# Substitutions in a helical minibinder against Pseudonocardia ydhR

The starting design was an 89-residue minibinder directed at the putative monooxygenase ydhR from Pseudonocardia. All structures and changes in binding were computed, and none was confirmed by measurement.

Target sequence: MAAMQTFVITFRLHDMTDDGYRALRDELAPAFAELPGLLATVWLADAATGTFGGVHLFTDTGAADAFAESRLFRTVVLCPHLADLRVQRFTVDETTTRRTQPGIRIVPTGAITLWPTAGTRSG

Starting binder sequence: GEEDFEDEEGRRDRRFGGGDSDDRRREKREALRRFQDKYYDKFERLQERFKRYRKNGGSNSEEYRAFLDDLQKFREEFLEEYRKFKRKN

Folding the sequences together gives this model.
Amino acid sequence: MAAMQTFVITFRLHDMTDDGYRALRDELAPAFAELPGLLATVWLADAATGTFGGVHLFTDTGAADAFAESRLFRTVVLCPHLADLRVQRFTVDETTTRRTQPGIRIVPTGAITLWPTAGTRSG
Amino acid sequence: GEEDFEDEEGRRDRRFGGGDSDDRRREKREALRRFQDKYYDKFERLQERFKRYRKNGGSNSEEYRAFLDDLQKFREEFLEEYRKFKRKN
């Protein structure tokens, strides 16, 4: 069974304005989008605590490993403006995830479809 | 190597601009570059060790967990040294 993987990366900001972080995200987003095997990224924000981050879903273990070995990952880890950086990795429980995403369909072969025509069933 | 310079304030010391001030800015920029290069090299070596283990032994979750632990320690060291670097420069 191919195991989808997810990274949960969180941090706070240090010596960086809100506009500076927005510019950083705009610069990083295309690089993440080009990662082989990245299925989706959910960017996180919590203004009350000043905590930000991303949840990055990969199609399998190999894609997740390649991200951890990438220059993009080095750029994130060595950014001094990301205080309290936490990097966690999980295997996705695909069955439960599928049941809880009515607007998102994760198929057993790793494809994700985000769309307004939820509730489609094929059969 | 050229990615080191864009985030520093770009300075072109021409004109007179109070020579001691310009020299100090140049020295700070060069010191920051050396600091960044040092840690980029260290981290790349950590990633290469992980890549080598993966290729030689296939998927090994124990080694991947060790890599994540090493990364956490490396990040803590980097930030500690970055704070010391900023206080001196």

The binder lay on the target with its second and third helices. From helix 2, Gln47, Lys51 and Arg54 met a polar stretch running from target Asp65 to Arg74. Phe43, together with Leu71, Phe74 and Phe78 of helix 3, covered a hydrophobic patch formed by target Phe73, Val77 and Leu78. Binder Arg75 reached the end of that target helix and the following loop.

## 1. p.Glu3Asn and p.Gln47Val

Binder Glu3, in helix 1, had no stable contact. Gln47, in helix 2, hydrogen-bonded to target Arg74 and the backbone of Ala68 and Ser70, and lay against Glu69 and Arg74. With these substitutions, the predicted association seemed to hold. Asn3 made no contact and Val47 touched only target Glu69, so the glutamine's hydrogen bonds appeared dispensable here. The starting design remained the current lead.

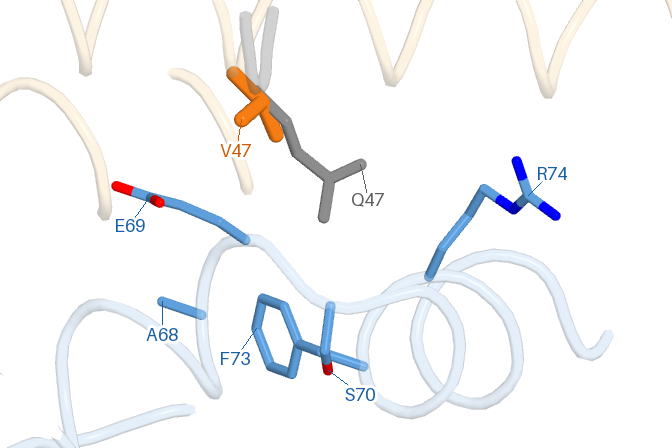
Position 47 with p.Gln47Val near target Ala68, Glu69, Ser70 and Arg74, showing the old side chain in gray, the new in orange and target residues in blue. The close-ups each come from a single predicted structure, whose polar contacts are dashed; some don't hold up in repeat predictions, and the text doesn't count them.

## 2. p.Gln47Lys and p.Arg75Tyr

Gln47 was changed along with Arg75 of helix 3, which hydrogen-bonded to the backbone of target Val77, Cys79 and Leu82 and rested on Val77 and Leu85. Once both were replaced, predicted affinity was lower. No reliable pose emerged. Tyrosine cannot donate to several carbonyls as arginine can, a plausible cause, although Lys47 may have contributed.

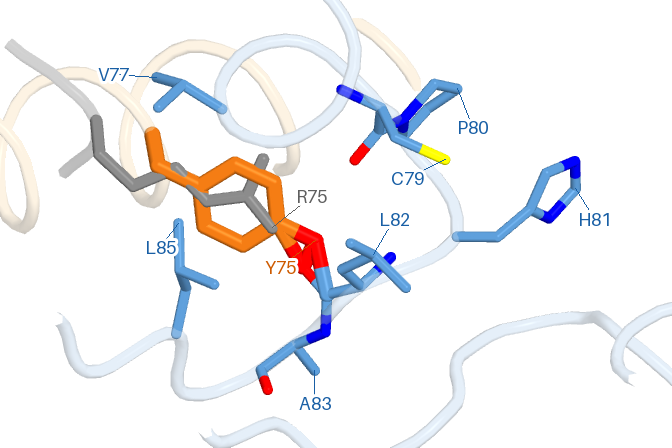
The p.Arg75Tyr site with target Val77, Cys79, Leu82 and Leu85.

## 3. p.Arg54Gln and p.Phe78Leu

Binder Arg54, in helix 2, formed salt bridges with target Asp65 and Glu69, while Phe78, in helix 3, lay against target Leu78 and Pro80. The variant was predicted to underperform the current lead by a wide margin. Its placement was uncertain. Losing the positive charge, the aromatic surface or both could have been responsible.

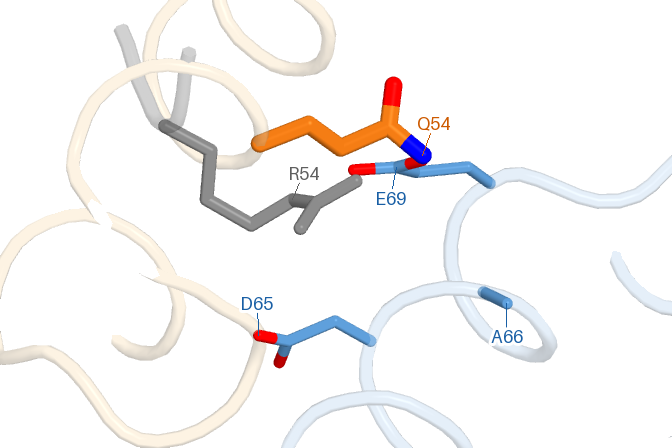
The p.Arg54Gln site, overlaid on the earlier pose, with target Asp65 and Glu69.

## 4. p.Phe50Gly and p.Tyr82Val

Binder Phe50, in helix 2, rested on target Asp65 and Glu69, and Tyr82, in helix 3, on target Pro80. With these substitutions, the modelled association deteriorated sharply. The variant could not be placed with confidence. Both rings were gone, and glycine may also have loosened the helix.

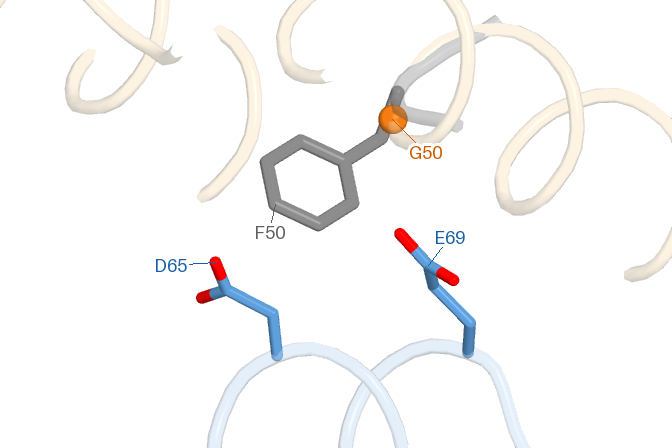
The p.Phe50Gly site, overlaid on the earlier pose, with target Asp65 and Glu69.

## 5. p.Gln47Asn and p.Arg75Tyr

Binder Gln47 and Arg75, which both hydrogen-bonded to target backbone, were again replaced together. Expected affinity was much lower. There was no dependable pose. This variant differed from variant 2 only at position 47, suggesting that the short asparagine, a poor helix former, was less tolerable than lysine in this background.

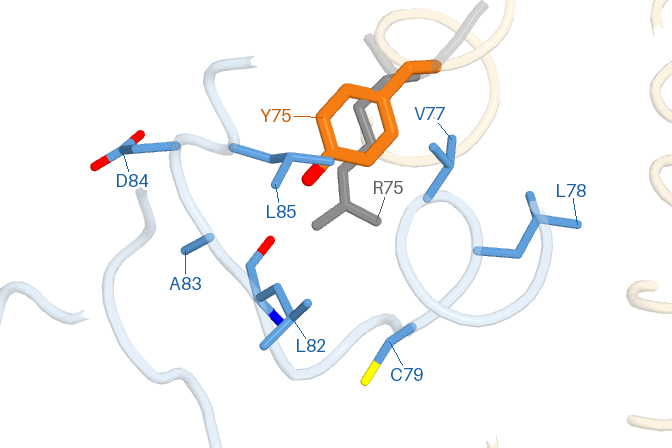
The p.Arg75Tyr site, overlaid on the earlier pose, with target Val77, Cys79, Leu82 and Leu85.

## 6. p.Gln47Asn and p.Lys51His

Binder Gln47 and Lys51, a turn apart on helix 2, both touched target Glu69. The variant fell far short of the current lead in predicted binding. Its pose was unresolved. Asparagine shortened the amide's reach, and histidine gave up most of the positive charge beside an acidic residue; either might have mattered.

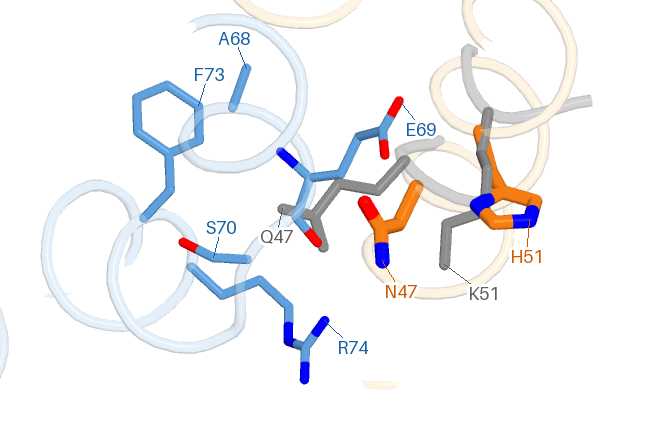
The p.Gln47Asn and p.Lys51His sites, overlaid on the earlier pose, with target Ala68, Glu69, Ser70 and Arg74.

## 7. p.Gln72Asn and p.Arg75Val

In helix 3, Gln72 hydrogen-bonded to the backbone of target Leu85, beside the carbonyls held by Arg75. With both shortened, the predicted association seemed to deteriorate. No convincing complex formed. Valine has no side-chain donor, and asparagine may not have reached the target backbone.

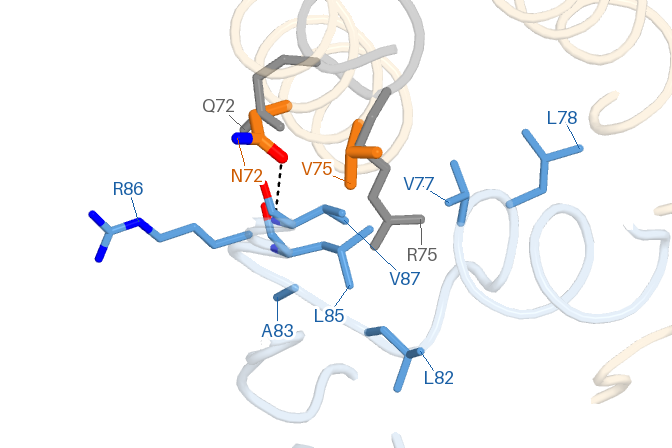
The p.Arg75Val and p.Gln72Asn sites with target Val77, Leu82, Leu85 and Val87.

## 8. p.Phe43Leu and p.Gln47Ile

Binder Phe43, in helix 2, covered target Phe73, Arg74, Val77 and Leu78, next to the hydrogen bonds of Gln47. Once these substitutions were in, computed affinity was lower. The pose was unreliable. Since the similar valine had been tolerated at position 47, suspicion fell on the lost ring, though it was not tested alone.

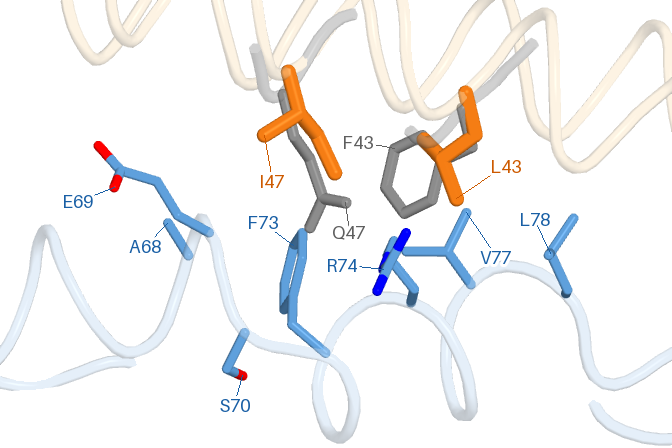
The p.Gln47Ile and p.Phe43Leu sites with target Glu69, Phe73, Arg74, Val77 and Leu78.

## 9. p.Lys51His and p.Arg75Ile

Binder Lys51 lay against target Glu69, and Arg75 bonded to the backbone around target Cys79. The variant was predicted to bind far less well than the current lead. It found no well-defined position. Isoleucine could offer packing but no side-chain hydrogen bonds, and histidine probably weakened the attraction to Glu69.

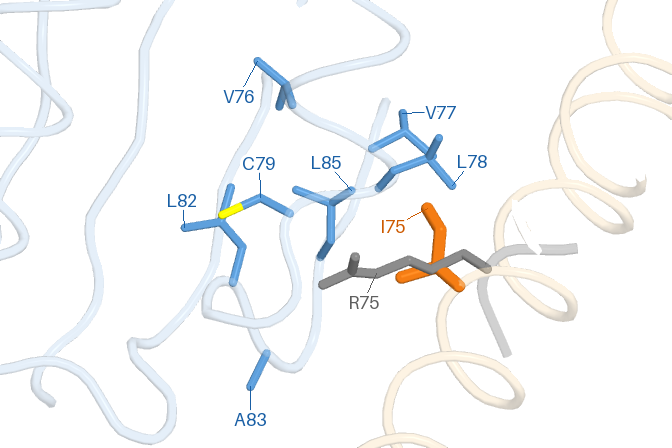
The p.Arg75Ile site with target Val77, Cys79, Leu82 and Leu85.

## 10. p.Gly19Glu and p.Phe78Tyr

Binder Gly19, early in helix 2, had no stable contact, while Phe78 touched target Leu78 and Pro80. With these substitutions, the predicted association seemed to improve. Tyr78 no longer touched Pro80 but stayed against target Leu78 and hydrogen-bonded to its backbone. That bond was a plausible source of the gain, although Glu19, still without contacts, may have steadied its helix. This variant became the current lead.

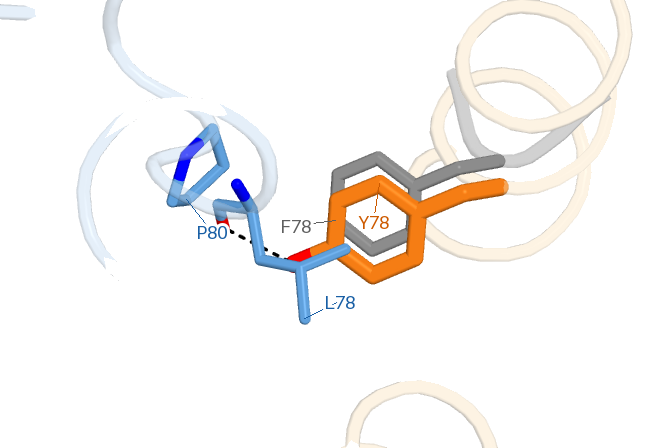
The p.Phe78Tyr site with target Leu78 and Pro80.

## 11. p.Asn60Arg and p.Gln72Arg

Neither Asn60, in the loop before helix 3, nor Gln72 had a lasting target contact in the current lead. Once both were arginine, expected affinity was higher. Arg60 formed a salt bridge with target Asp65, Arg72 made no stable contact, and binder Phe50 regained its contact with target Glu69. More positive charge near the acidic patch probably helped, though the two substitutions were not separated. Both were carried forward.

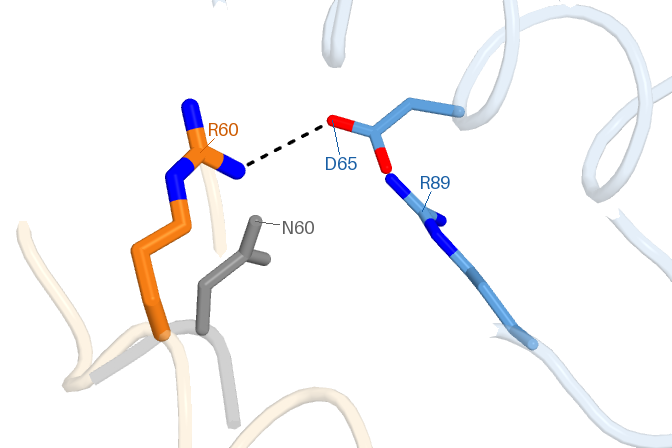
The p.Asn60Arg site with target Asp65 and Arg89.

## 12. p.Gln47Ile and p.Arg75Asn

Binder Gln47 still bonded to the backbone of target Ala68 and Ser70, and Arg75 to that of Val77, Cys79 and Leu82. In the prediction, this variant greatly underperformed the current lead. No trustworthy pose was found. Asparagine was probably too short to stand in for arginine, while isoleucine removed the other set of bonds.

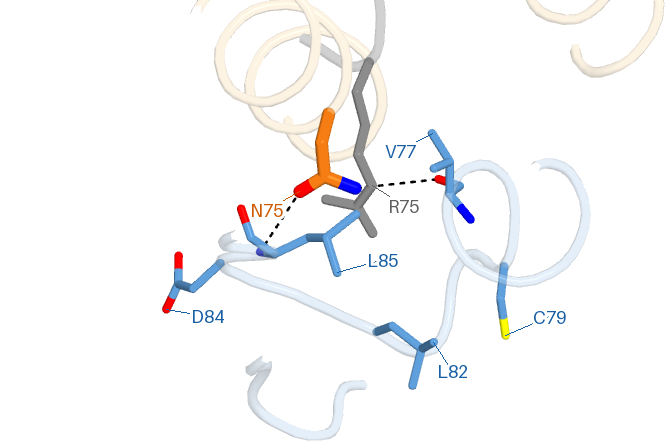
The p.Arg75Asn site with target Val77, Cys79, Leu82 and Leu85.

## 13. p.Arg60Phe and p.Phe67His

Binder Arg60 paired with target Asp65, and Phe67, in helix 3, touched target Phe73. With these substitutions, the modelled association weakened. The binder shifted: Phe60 lay against target Arg89 and His67 had no stable contact. New contacts elsewhere, including a salt bridge from binder Glu44 to target Arg74, apparently did not offset the lost charge pair and aromatic packing.

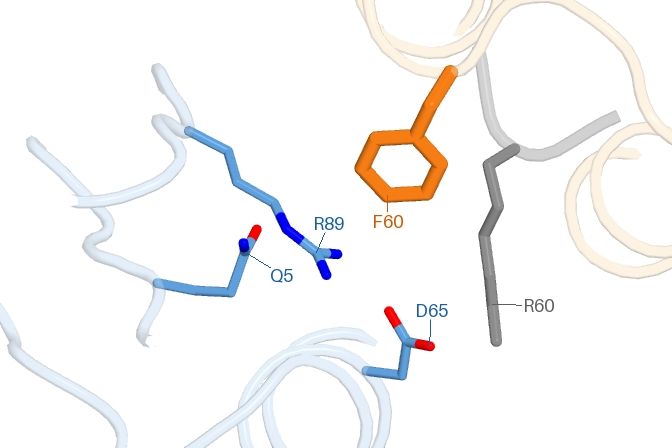
The p.Arg60Phe site with target Gln5, Asp65 and Arg89.

## 14. p.Phe50Trp and p.Leu71Met

Binder Phe50 touched target Glu69, and Leu71, in helix 3, sat against target Phe73, Val77 and Val87. With both replaced, predicted affinity was higher. Met71 kept the same partners, while Trp50 made no stable contact. Binder Leu68 gained target Val87, and Phe43 lost target Leu78. Flexible methionine may have fitted the patch better, but the contacts did not clearly explain the gain. This variant became the current lead.

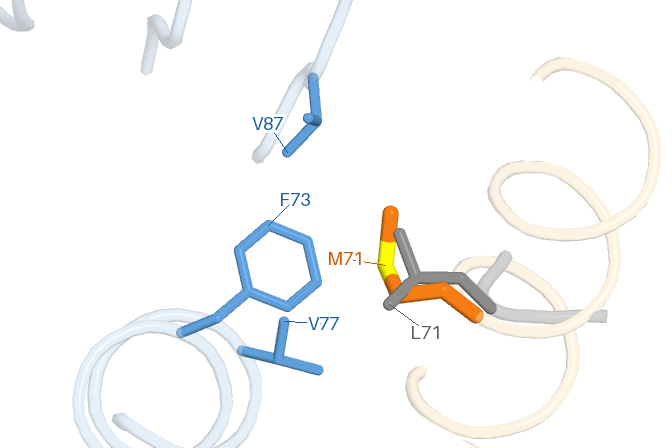
The p.Leu71Met site with target Phe73, Val77 and Val87.

## 15. p.Glu44Asp and p.Gln47Arg

Binder Glu44, in helix 2, lay against target Arg74, to which Gln47 also hydrogen-bonded. The variant was expected to bind much more weakly than the current lead. Asp44 formed a salt bridge with target Arg74, but Arg47 touched only Glu69. Despite gains elsewhere, binder Phe43 lost target Phe73 and Val77, and Tyr40 lost target Thr75. As valine had also given up the bonds at position 47, disturbed hydrophobic packing seemed the likelier cause.

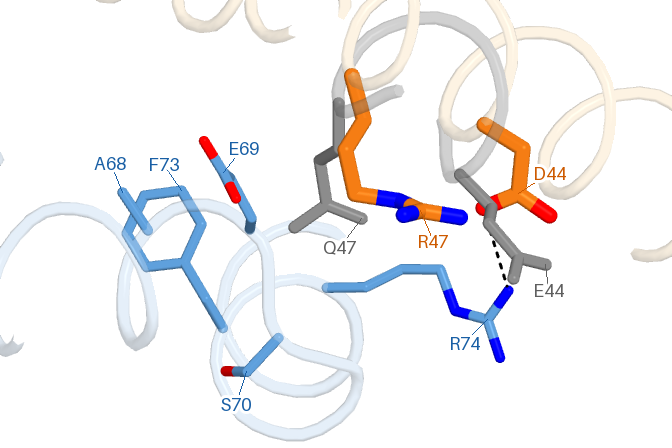
The p.Gln47Arg and p.Glu44Asp sites with target Ala68, Glu69, Ser70 and Arg74.

## 16. p.Asp4Glu and p.Arg12Tyr

Binder Asp4 and Arg12, both in helix 1, had no stable target contacts. With these substitutions, the computed association seemed to hold. Neither new residue engaged the target, consistent with this helix lying outside the interface. The current lead was retained.

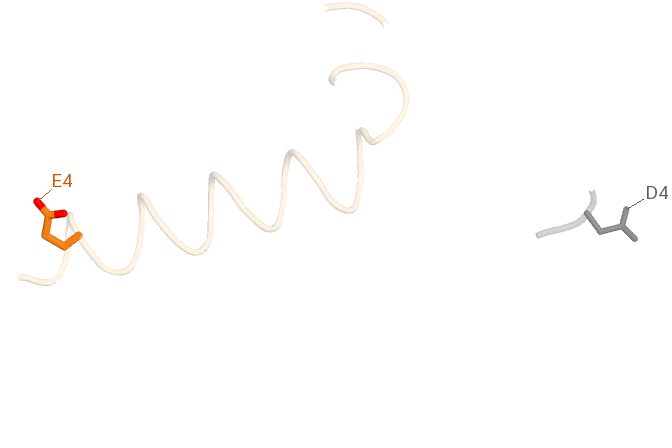
The p.Asp4Glu site, with the old binder overlaid on the new pose and no target residue close enough to draw.

## 17. p.Asp23Glu and p.Glu44Ile

In helix 2, Asp23 had no lasting contact, and Glu44 rested on target Arg74. Once both substitutions were in, predicted affinity was lower. Glu23 made no contact and Ile44 still touched target Arg74, but binder Tyr40 lost target Thr75. Removing a negative charge beside the arginine may have been costly, although variant 15 showed that an acid there was no guarantee.

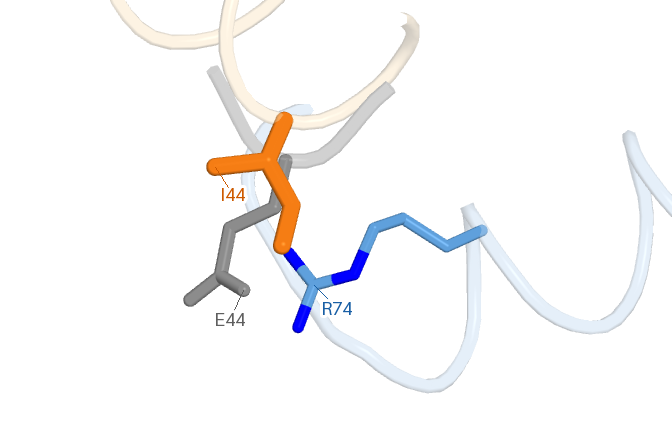
The p.Glu44Ile site with target Arg74.

## 18. p.Arg65Lys and p.Arg75Ile

In helix 3, Arg65 had no stable contact, whereas Arg75 held the backbone of target Val77, Cys79 and Leu82. The variant trailed the current lead badly in predicted binding. Its pose could not be established. Because the change at position 65 was conservative, the loss of Arg75 was the probable cause.

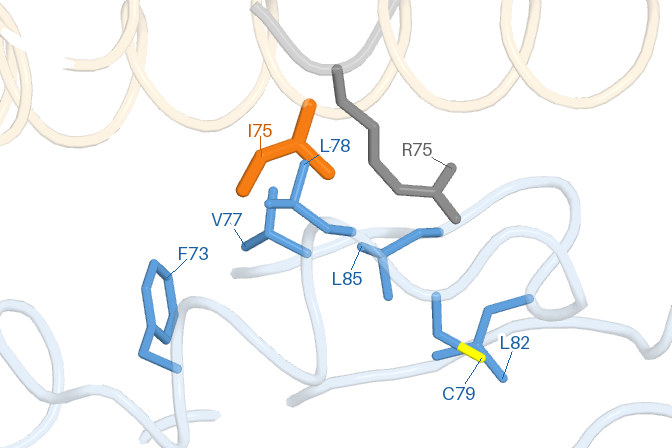
The p.Arg75Ile site, overlaid on the earlier pose, with target Val77, Cys79, Leu82 and Leu85.

## 19. p.Tyr39Leu and p.Arg54Ile

Binder Tyr39, in helix 2, only grazed target Leu78, while Arg54 bridged to target Asp65 and Glu69. With these substitutions, the predicted association deteriorated greatly. The binder had no clear placement. As in variant 3, the lost salt bridges were a likely reason, though the accompanying substitution could not be excluded.

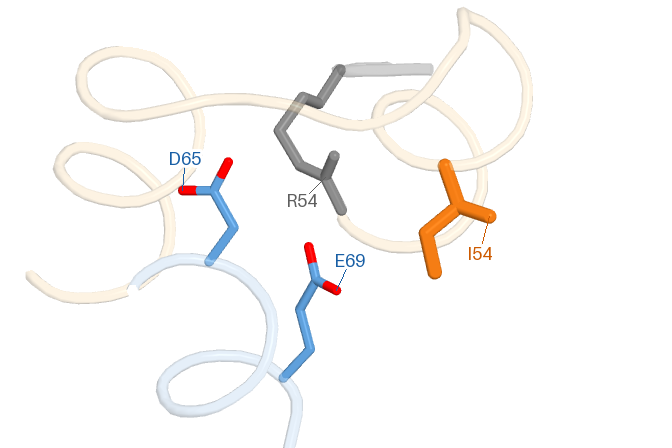
The p.Arg54Ile site, overlaid on the earlier pose, with target Asp65 and Glu69.

## The final design

Variant 14 was the best overall, carrying p.Gly19Glu, p.Phe50Trp, p.Asn60Arg, p.Leu71Met, p.Gln72Arg and p.Phe78Tyr. It was predicted to bind far better than the starting design, with a confidently modelled interface.

Final binder sequence: GEEDFEDEEGRRDRRFGGEDSDDRRREKREALRRFQDKYYDKFERLQERWKRYRKNGGSRSEEYRAFLDDMRKFREEYLEEYRKFKRKN

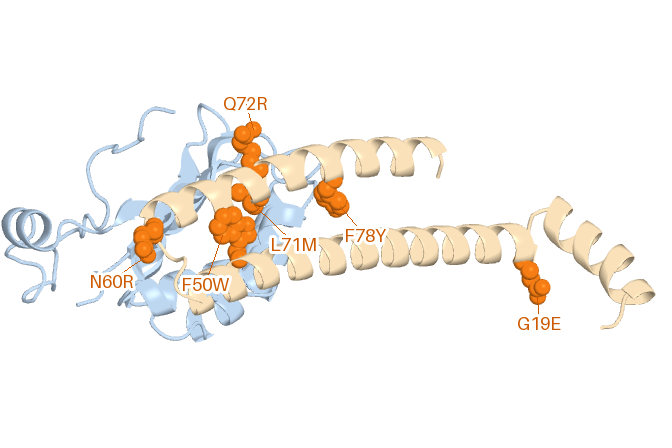
The final complex, with the target in pale blue, the binder in pale orange and side chains that differ from the start as orange spheres.

## What the predictions favored

The predictions favored arginine at binder position 75, donating to the backbone of target Val77, Cys79 and Leu82, and at position 54, pairing with target Asp65 and Glu69. Every variant that replaced either fared worse, though always alongside another substitution. Lys51 suited the same acidic patch. Arg60 also came with a gain, but its salt bridge was not among the final contacts.

Over target Phe73, Val77, Leu78 and Val87, the models favored large hydrophobic side chains: binder Phe43, Phe67, Met71 and Phe74, flanked by Tyr40 and Leu68. Tyr78 combined packing with a backbone hydrogen bond, and Tyr82 covered target Pro80. Near target Arg74, the preferred pair was Glu44 and Gln47, although valine was tolerated at 47.

The predictions argued against shrinking the interface aromatics, removing positive charge opposite the acidic patch, and adding a salt bridge at the expense of hydrophobic packing. The substitutions tried in helix 1 offered no apparent benefit.